# A minibinder for a Uma2 family endonuclease

The target is a Uma2 family endonuclease (restriction endonuclease fold) from Nannocystis.

Target sequence: MRPVAHGATLADLLAVADEKPYYELLDGELVRKFAPLFRHGRLQPRLAGRLIDHFGDDAAEGEPGGWWIGTEVHVELAPDVVVPDIVGWRIDHVPEPPEGFPVKIRPDWICEIVSPSNPSRDTVRKLRLYHRAGVPHYWIADPDQQTLTVLRWQPEGYLVVLTAQPPEQVRPEPFDAVEYTVAALLGVGK

Starting binder sequence: MKISPNSQFLIIPEDDEEVTEEDVKEFLKRLGIDVLDGVDIKLSTDDDIIIVNFDKSFSVKELKIR

Modelled complex:
């Protein structure tokens, strides 16, 4: 395995792209994602599925639809490459399913799910990265703290539009056409 | 739209940019957030991110509402 301590490139990332847990390319460094604990592995597909049911490209008639939503997709936010837990593009911005490895189209929405092994330093790193890339909507889902934090991009940073906990019901942007129980979104028992 | 109490604004300065309290007030004004006399804005720094904390509810004017 090549050393990748400094000046890592997209080519370096692609060389390890089949390895799990996946690597990200962050500020010229290959950073391996943490292996998920059960809670994360359960929450990610559940949260994605609930959003896809209402907002996905194949949502039933009468539902808002309008989004391509996926999980664990490699996304280039040059010079970085990220693998968000959940990611979405508006169909009216991206009329065809986003393709490529990595996908080179900036997402309209990203959600990161906090795990106990993910230090706060990495949360700040992601916040800065997504802001620099101009990601309009960013969620931080924390099943241990039982919080959903919804952020909206501004030129100067991110506005925390909503911080919600069970038993609250919310219309979390950009998916504000549907009211969700926070407990149901986070897969927690209240 | 309403923003819940204790909401935050996470300011991410550009490299070497100094952000003052007046800068923060101008930014909030641009968002349609009026900082009334007597409303405290608490500023803190976490790893070069300026955290603006609000202890009161406020509304953010939507672009299309006008």
């Amino acid at each position: 395995m090549r050393p990748v301590a400094h000046g890592a490139t997209l080519a370096d990332l692609l060389a390890v792209a089949d390895e799990k847990p996946y690597y990200e390319l962050l500020d010229g460094e290959l950073v391996r994602k943490f292996a998920p604990l059960f809670r994360h592995g359960r929450l990610q597909p559940r949260l994605a599925g609930r959003l896809i049911d209402h907002f996905g490209d194949d949502a039933a008639e009468g539902e808002p639809g309008g989004w391509w939503i996926g999980t664990e997709v490699h996304v280039e936010l040059a010079p970085d490459v990220v693998v968000p837990d959940i990611v979405g593009w508006r169909i009216d911005h991206v009329p065809e399913p986003p393709e490529g490895f990595p996908v080179k189209i900036r997402p309209d929405w990203i959600c990161e799910i906090v795990s106990p092994s993910n230090p706060s330093r990495d949360t700040v790193r992601k916040l800065r990265l997504y802001h620099r890339a101009g990601v309009p909507h960013y969620w931080i889902a924390d099943p241990d703290q039982q919080t959903l934090t919804v952020l909206r991009w501004q030129p100067e940073g991110y506005l925390v539009v909503l911080t919600a906990q069970p038993p609250e019901q919310v219309r979390p942007e950009p998916f504000d056409a549907v009211e969700y129980t926070v407990a149901a979104l986070l897969g927690v028992g209240k | 739209m309403k923003i819940s109490p204790n909401s935050q604004f996470l300011i991410i300065p550009e490299d070497d940019e100094e952000v003052t309290e007046e800068d923060v007030k101008e930014f909030l004004k641009r968002l349609g957030i009026d900082v009334l006399d007597g409303v405290d804005i608490k500023l803190s720094t976490d790893d070069d991110i300026i955290i603006v904390n609000f202890d009161k509810s406020f509304s953010v004017k939507e672009l299309k509402i006008r």

All structures and shifts in binding described here are computed predictions, not measurements.

## Step 1: K2->R, L10->V, L31->M and I49->S

With K2->R, L10->V, L31->M and I49->S, predicted affinity falls steeply, and the starting design remains the incumbent. The variant cannot be placed reliably on the target.

Originally, L10 in the binder's first strand rests against target L127 and V160, while binder I49 covers target V124, L127 and R128. Shortening one and making the other small and polar probably strips hydrophobic cover from this patch. Binder L31 also touches target Q154, whereas K2 has no stable partner. No single change can be blamed.

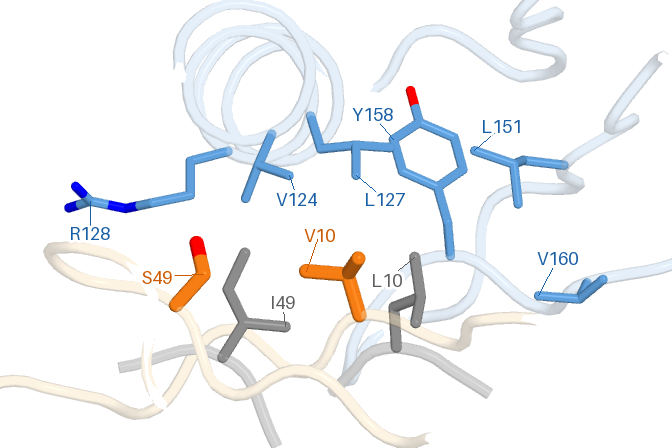
L10->V and I49->S near target V124, L127, R128 and V160, with old side chains gray, new ones orange and target residues blue. Throughout, dashed lines are the polar contacts of just the one model drawn; only those that persist from model to model count as bonds in the text.

## Step 2: I3->Y and Q8->S

The pair I3->Y and Q8->S leaves predicted affinity about level and is not kept. In the binder's opening loop, Y3 preserves the contact with target L159 and adds a hydrogen bond to target R152. Binder S8 retains the backbone hydrogen bond to target V160 but loses glutamine's packing there. The gain and loss may cancel, or both may be minor.

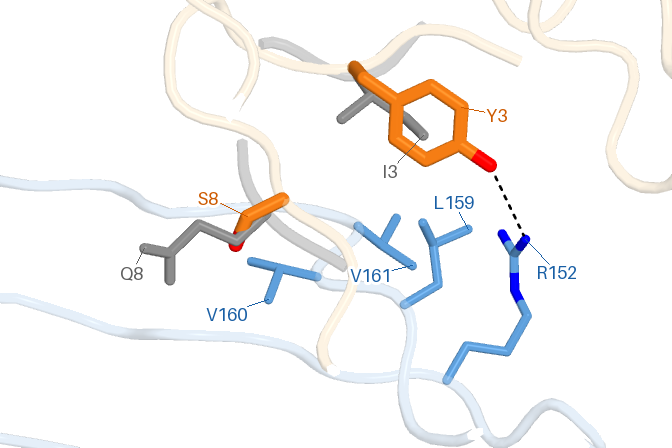
Q8->S and I3->Y beside target R152, L159 and V160.

## Step 3: F9->H

F9->H is expected to reduce affinity greatly and is discarded. In the binder's first strand, F9 lies against target Q154, E156, G157, Y158 and L159, a stretch running from a loop into a strand. With histidine, no dependable binding pose emerges. Its ring is smaller and more polar, which suggests that this site needs a broad nonpolar face.

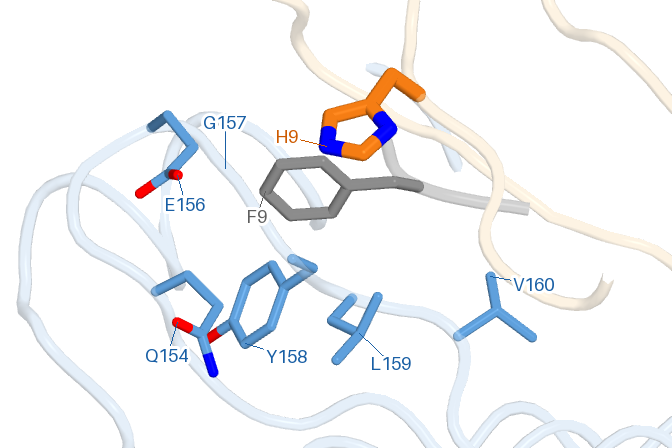
F9->H beside target Q154, E156, G157, Y158 and L159.

## Step 4: V60->W

Predicted affinity hardly moves with V60->W, so the incumbent stays. This position in the binder's fifth strand makes no lasting target contact as either valine or tryptophan. The added hydrophobic surface apparently has nothing on the target to cover.

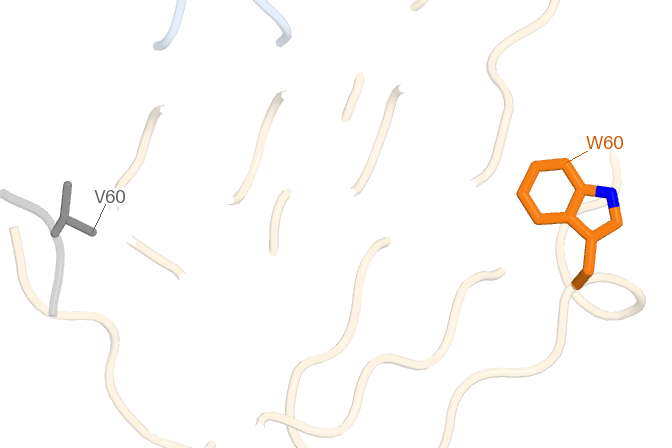
V60->W, with the old binder laid onto the new pose and no target residue near enough to draw.

## Step 5: S7->T, Q8->N, I12->L and I65->P

The design carrying S7->T, Q8->N, I12->L and I65->P comes out ahead in the prediction and becomes the incumbent.

Binder L12, in the loop after the first strand, keeps its packing on target L127, R128 and H131 and its backbone bond to E156, but leaves G157. Binder N8 keeps the backbone bond to target V160 without packing on it. T7, like the serine before it, only grazes the target, and position 65 stays out of contact.

The pose also shifts: binder I3 moves from target L159 to T149, and binder I49 loses target R128. A better overall seating may explain the gain, which cannot be assigned to one change.

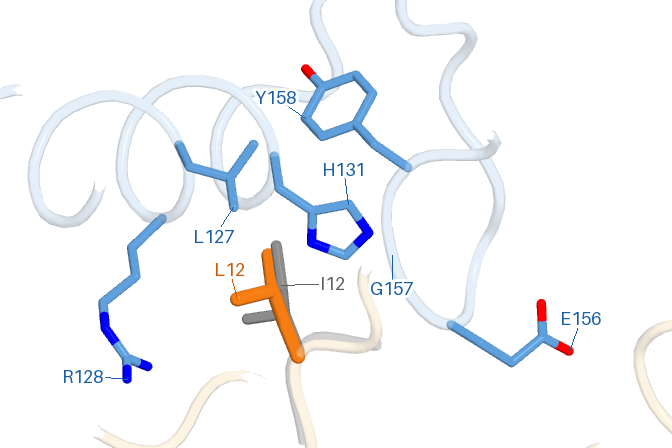
I12->L beside target L127, R128, H131, E156 and G157.

## Step 6: K61->L

K61->L makes no appreciable difference to predicted affinity and is not retained. Lysine in the binder's fifth strand just brushes target V161, and leucine makes no persistent contact. Elsewhere, binder M1 gains packing on target L127, without evident net benefit.

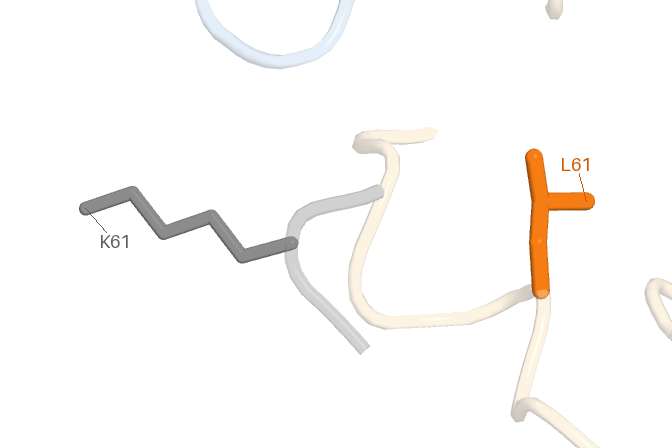
K61->L, with the old binder laid onto the new pose and no target residue within drawing range.

## Step 7: K2->R and S4->E

After K2->R and S4->E, predicted affinity is much the same, and the incumbent stands. Both lie in the binder's opening loop. R2 settles against target Q145, which lysine only grazed, while E4 is as marginal to target T163 as serine was. These peripheral contacts seem to count for little.

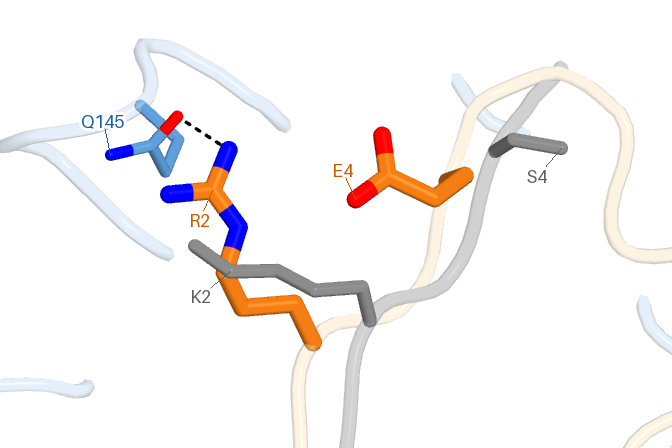
K2->R and S4->E, shown with target Q145.

## Step 8: D48->Y

D48->Y comes out far behind in the prediction and is dropped. Binder D48, in a loop, makes only glancing contact with target R128, yet the tyrosine variant has no trustworthy pose. So faint a contact does not explain the loss. Aspartate may shape the loop or offer a favorable charge near the arginine, or tyrosine may be too bulky.

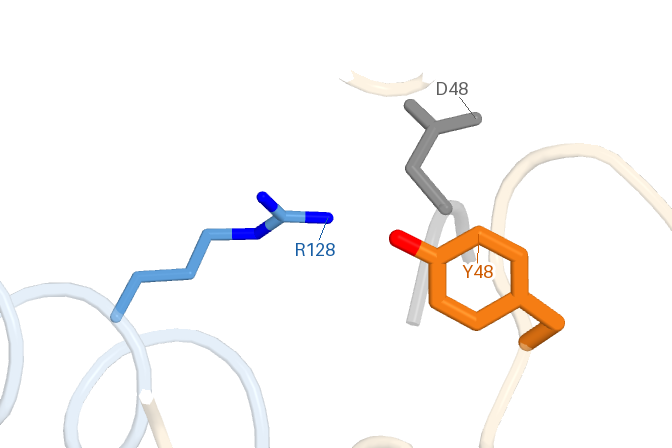
D48->Y near target R128, with the variant laid onto the earlier design's pose.

## Step 9: L10->A and R30->E

Predicted affinity decreases sharply with L10->A and R30->E, and neither is kept. No convincing complex is modelled.

In the incumbent, binder L10 reaches target L127, L151 and V160, a hydrophobic cluster that alanine is too short to fill. R30, on the binder's first helix, forms a salt bridge with target E156, and glutamate would bring like charges together. Either could account for the result, although both variants that shorten L10 fare badly.

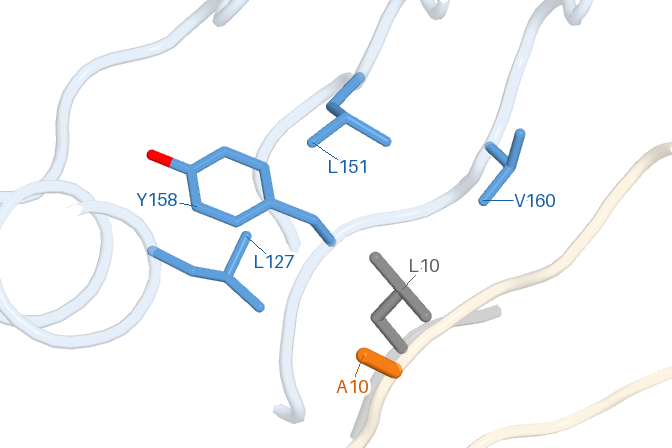
L10->A near target L127, L151, Y158 and V160, with the variant laid onto the earlier design's pose.

## Step 10: F9->E

With F9->E, predicted affinity falls a long way, leaving the incumbent in place. The variant again lacks a reliable pose. Glutamate removes the ring that covers target Q154 and E156 through L159, and would put a negative charge near E156. Since histidine also does poorly, losing the nonpolar face is the likelier common cause.

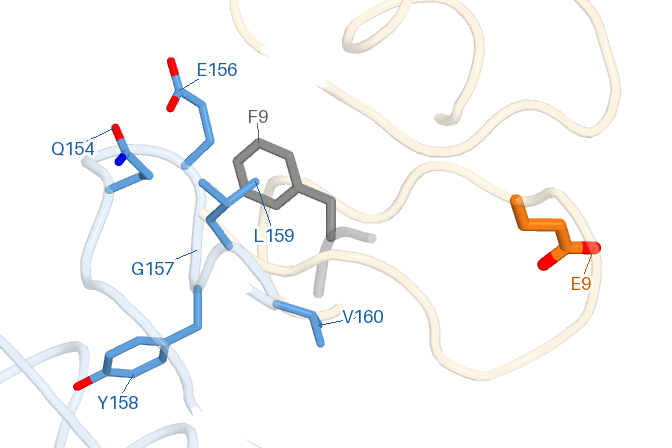
F9->E near target Q154, E156, Y158 and L159, with the variant laid onto the earlier design's pose.

## Step 11: P5->R and D47->N

Predicted affinity rises with P5->R and D47->N, and both pass into the new incumbent.

Proline in the binder's opening loop scarcely reaches target T163, whereas the long, positive arginine forms a salt bridge with target E168. In another binder loop, N47 does what aspartate did, packing on target V124 and hydrogen bonding through its backbone to R128. The new ion pair is the more visible explanation, but neither change is tried alone.

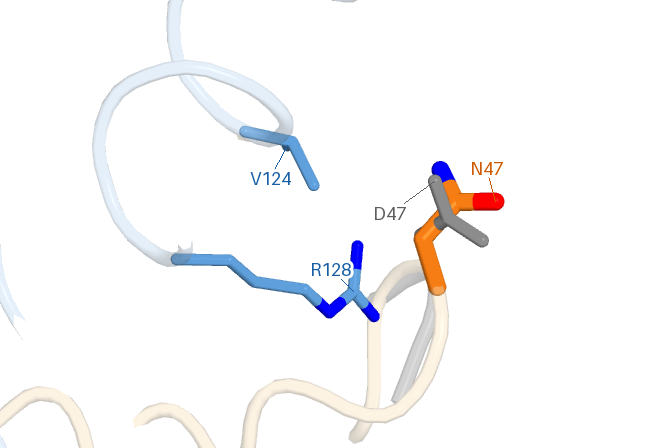
D47->N beside target V124 and R128.

## Step 12: K56->A

K56->A is expected to enhance affinity and is carried forward. Neither lysine nor alanine at this binder loop position holds a contact with the target, so the contacts do not explain the gain. An indirect effect on the binder's shape or charge is possible.

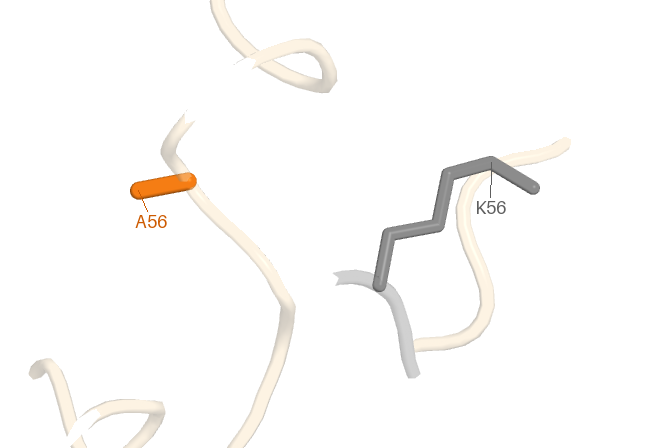
K56->A, with the old binder laid onto the new pose and no target residue close enough to show.

## Step 13: N8->R

Under N8->R, predicted affinity decreases greatly, so asparagine stays. Binder R8 keeps the backbone bond to target V160 and adds packing there, while binder L12 gains contact with target G157.

However, binder M1 loses the hold it has in the incumbent: a backbone hydrogen bond to target S120 and packing on V124 and L127. A long, charged side chain at position 8 may displace the binder's amino terminus from this target helix, costing more than the added contacts return.

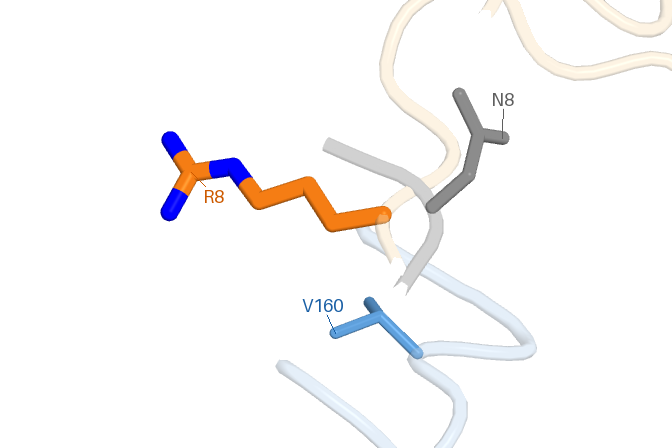
N8->R beside target V160.

## Step 14: R5->T, F9->V, I11->H and L31->T

The combination of R5->T, F9->V, I11->H and L31->T finishes far behind in the prediction and is set aside. Its placement on the target is uncertain.

Threonine cannot reproduce binder R5's salt bridge to target E168, and probably not its hydrogen bond to the backbone of T163. Shrinking binder F9 and L31 would thin the cover that both give target Q154 and L159. Binder I11 only skims target E156 and G157. The loss fits the earlier sensitivity of F9 but may have several causes.

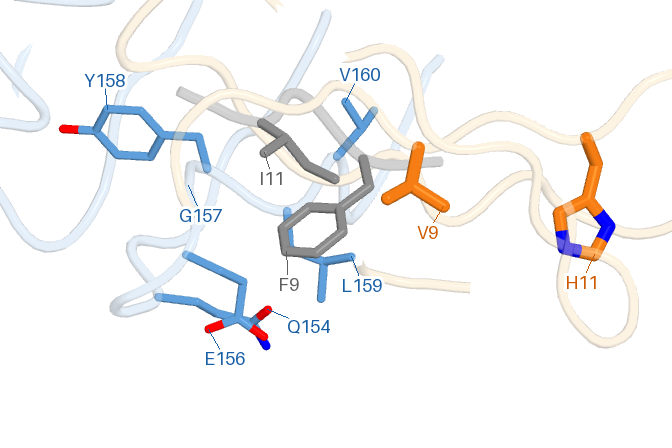
F9->V and I11->H beside target Q154, E156, G157, Y158 and L159.

## Step 15: T7->L, N8->E, L31->F and I49->D

Together, T7->L, N8->E, L31->F and I49->D are expected to reduce affinity severely, and the incumbent is unchanged. The variant yields no credible pose.

Aspartate in the binder's fourth strand would put a charge where I49 covers nonpolar target V124 and L127. Phenylalanine might crowd the place binder L31 occupies against target Q154 and L159. Near target V160, binder position 8 becomes charged and the lightly touching T7 grows larger. These effects cannot be separated.

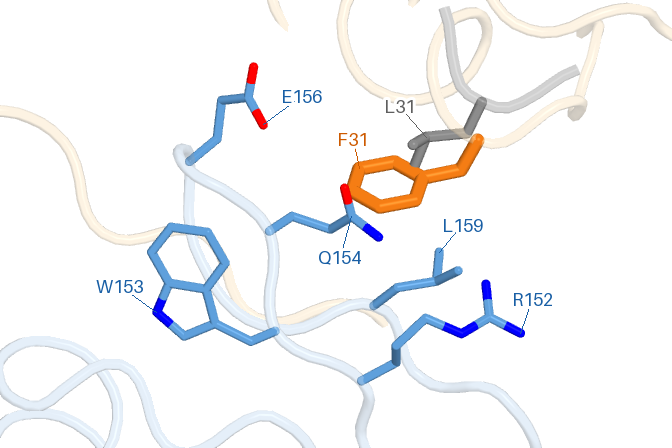
L31->F near target Q154, E156 and L159, with the variant laid onto the earlier design's pose.

## Step 16: S4->D and N8->E

S4->D with N8->E brings a large fall in predicted affinity, and neither is adopted. Binder position 4 loses its faint contact with target T163. Binder E8 keeps the backbone bond to target V160 and adds packing on it.

The pose shifts, bringing binder L12 onto target L127 and G157 and giving binder D48 a backbone bond to target R128. Yet binder M1 again lets go of target S120, V124 and L127. Arginine and glutamate at position 8 thus share a pattern, suggesting that a long, charged residue of either sign fits poorly, although S4->D may contribute.

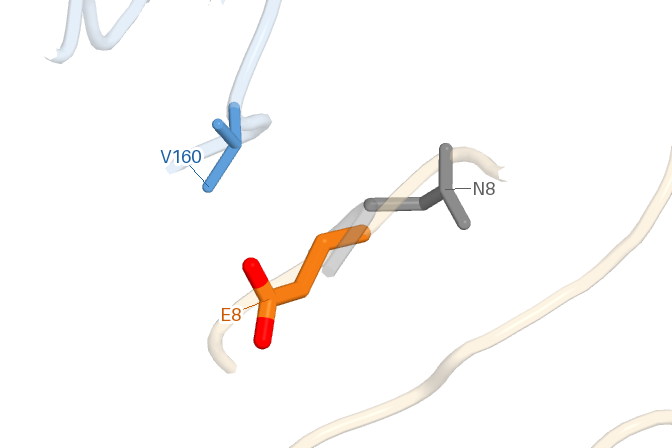
N8->E beside target V160.

## The final design

The best design is the incumbent from step 12, carrying P5->R, S7->T, Q8->N, I12->L, D47->N, K56->A and I65->P. It comes out far ahead of the start in the prediction, and its interface is modelled with confidence.

Final binder sequence: MKISRNTNFLILPEDDEEVTEEDVKEFLKRLGIDVLDGVDIKLSTDNDIIIVNFDASFSVKELKPR

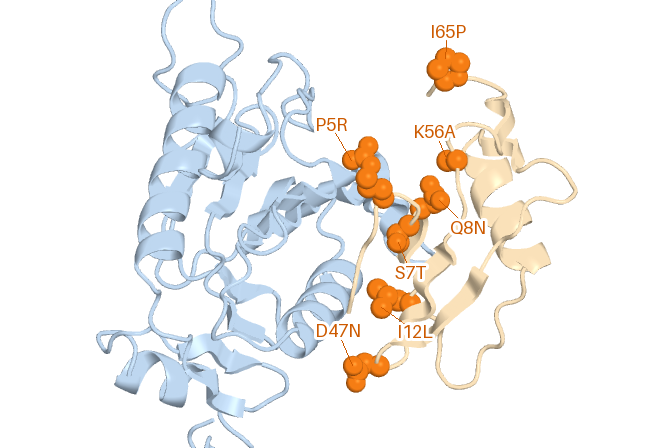
The whole final complex, with the target pale blue, the binder pale orange and side chains that differ from the start as orange spheres.

## What this target wants from a binder

The predictions favor a binder strand laid along the target's own, with backbone hydrogen bonds from binder positions 8, 10 and 12 to target V160, Y158 and E156. Phenylalanine at position 9 has the clearest support, covering target Q154, E156, Y158 and L159. At position 8, compact, neutral asparagine suits the best design.

They also favor hydrophobic cover from binder L10 on target L127, L151 and V160, from M1 and I49 on target V124 and L127, and from L31 on target Q154 and L159. Binder L12 packs against target R128 and H131, N47 against V124, and F27 against E156. At the edges, binder arginines 5 and 30 pair with target E168 and E156. Most of these preferences are inferred from contacts and combined changes.

The predictions argue against polar replacements for binder F9, long charged residues at position 8 and tyrosine at 48. Less directly, they discourage shortening L10, making I49 polar, reversing the charge of R30, or trading M1's hold on the target helix for extra contacts nearby.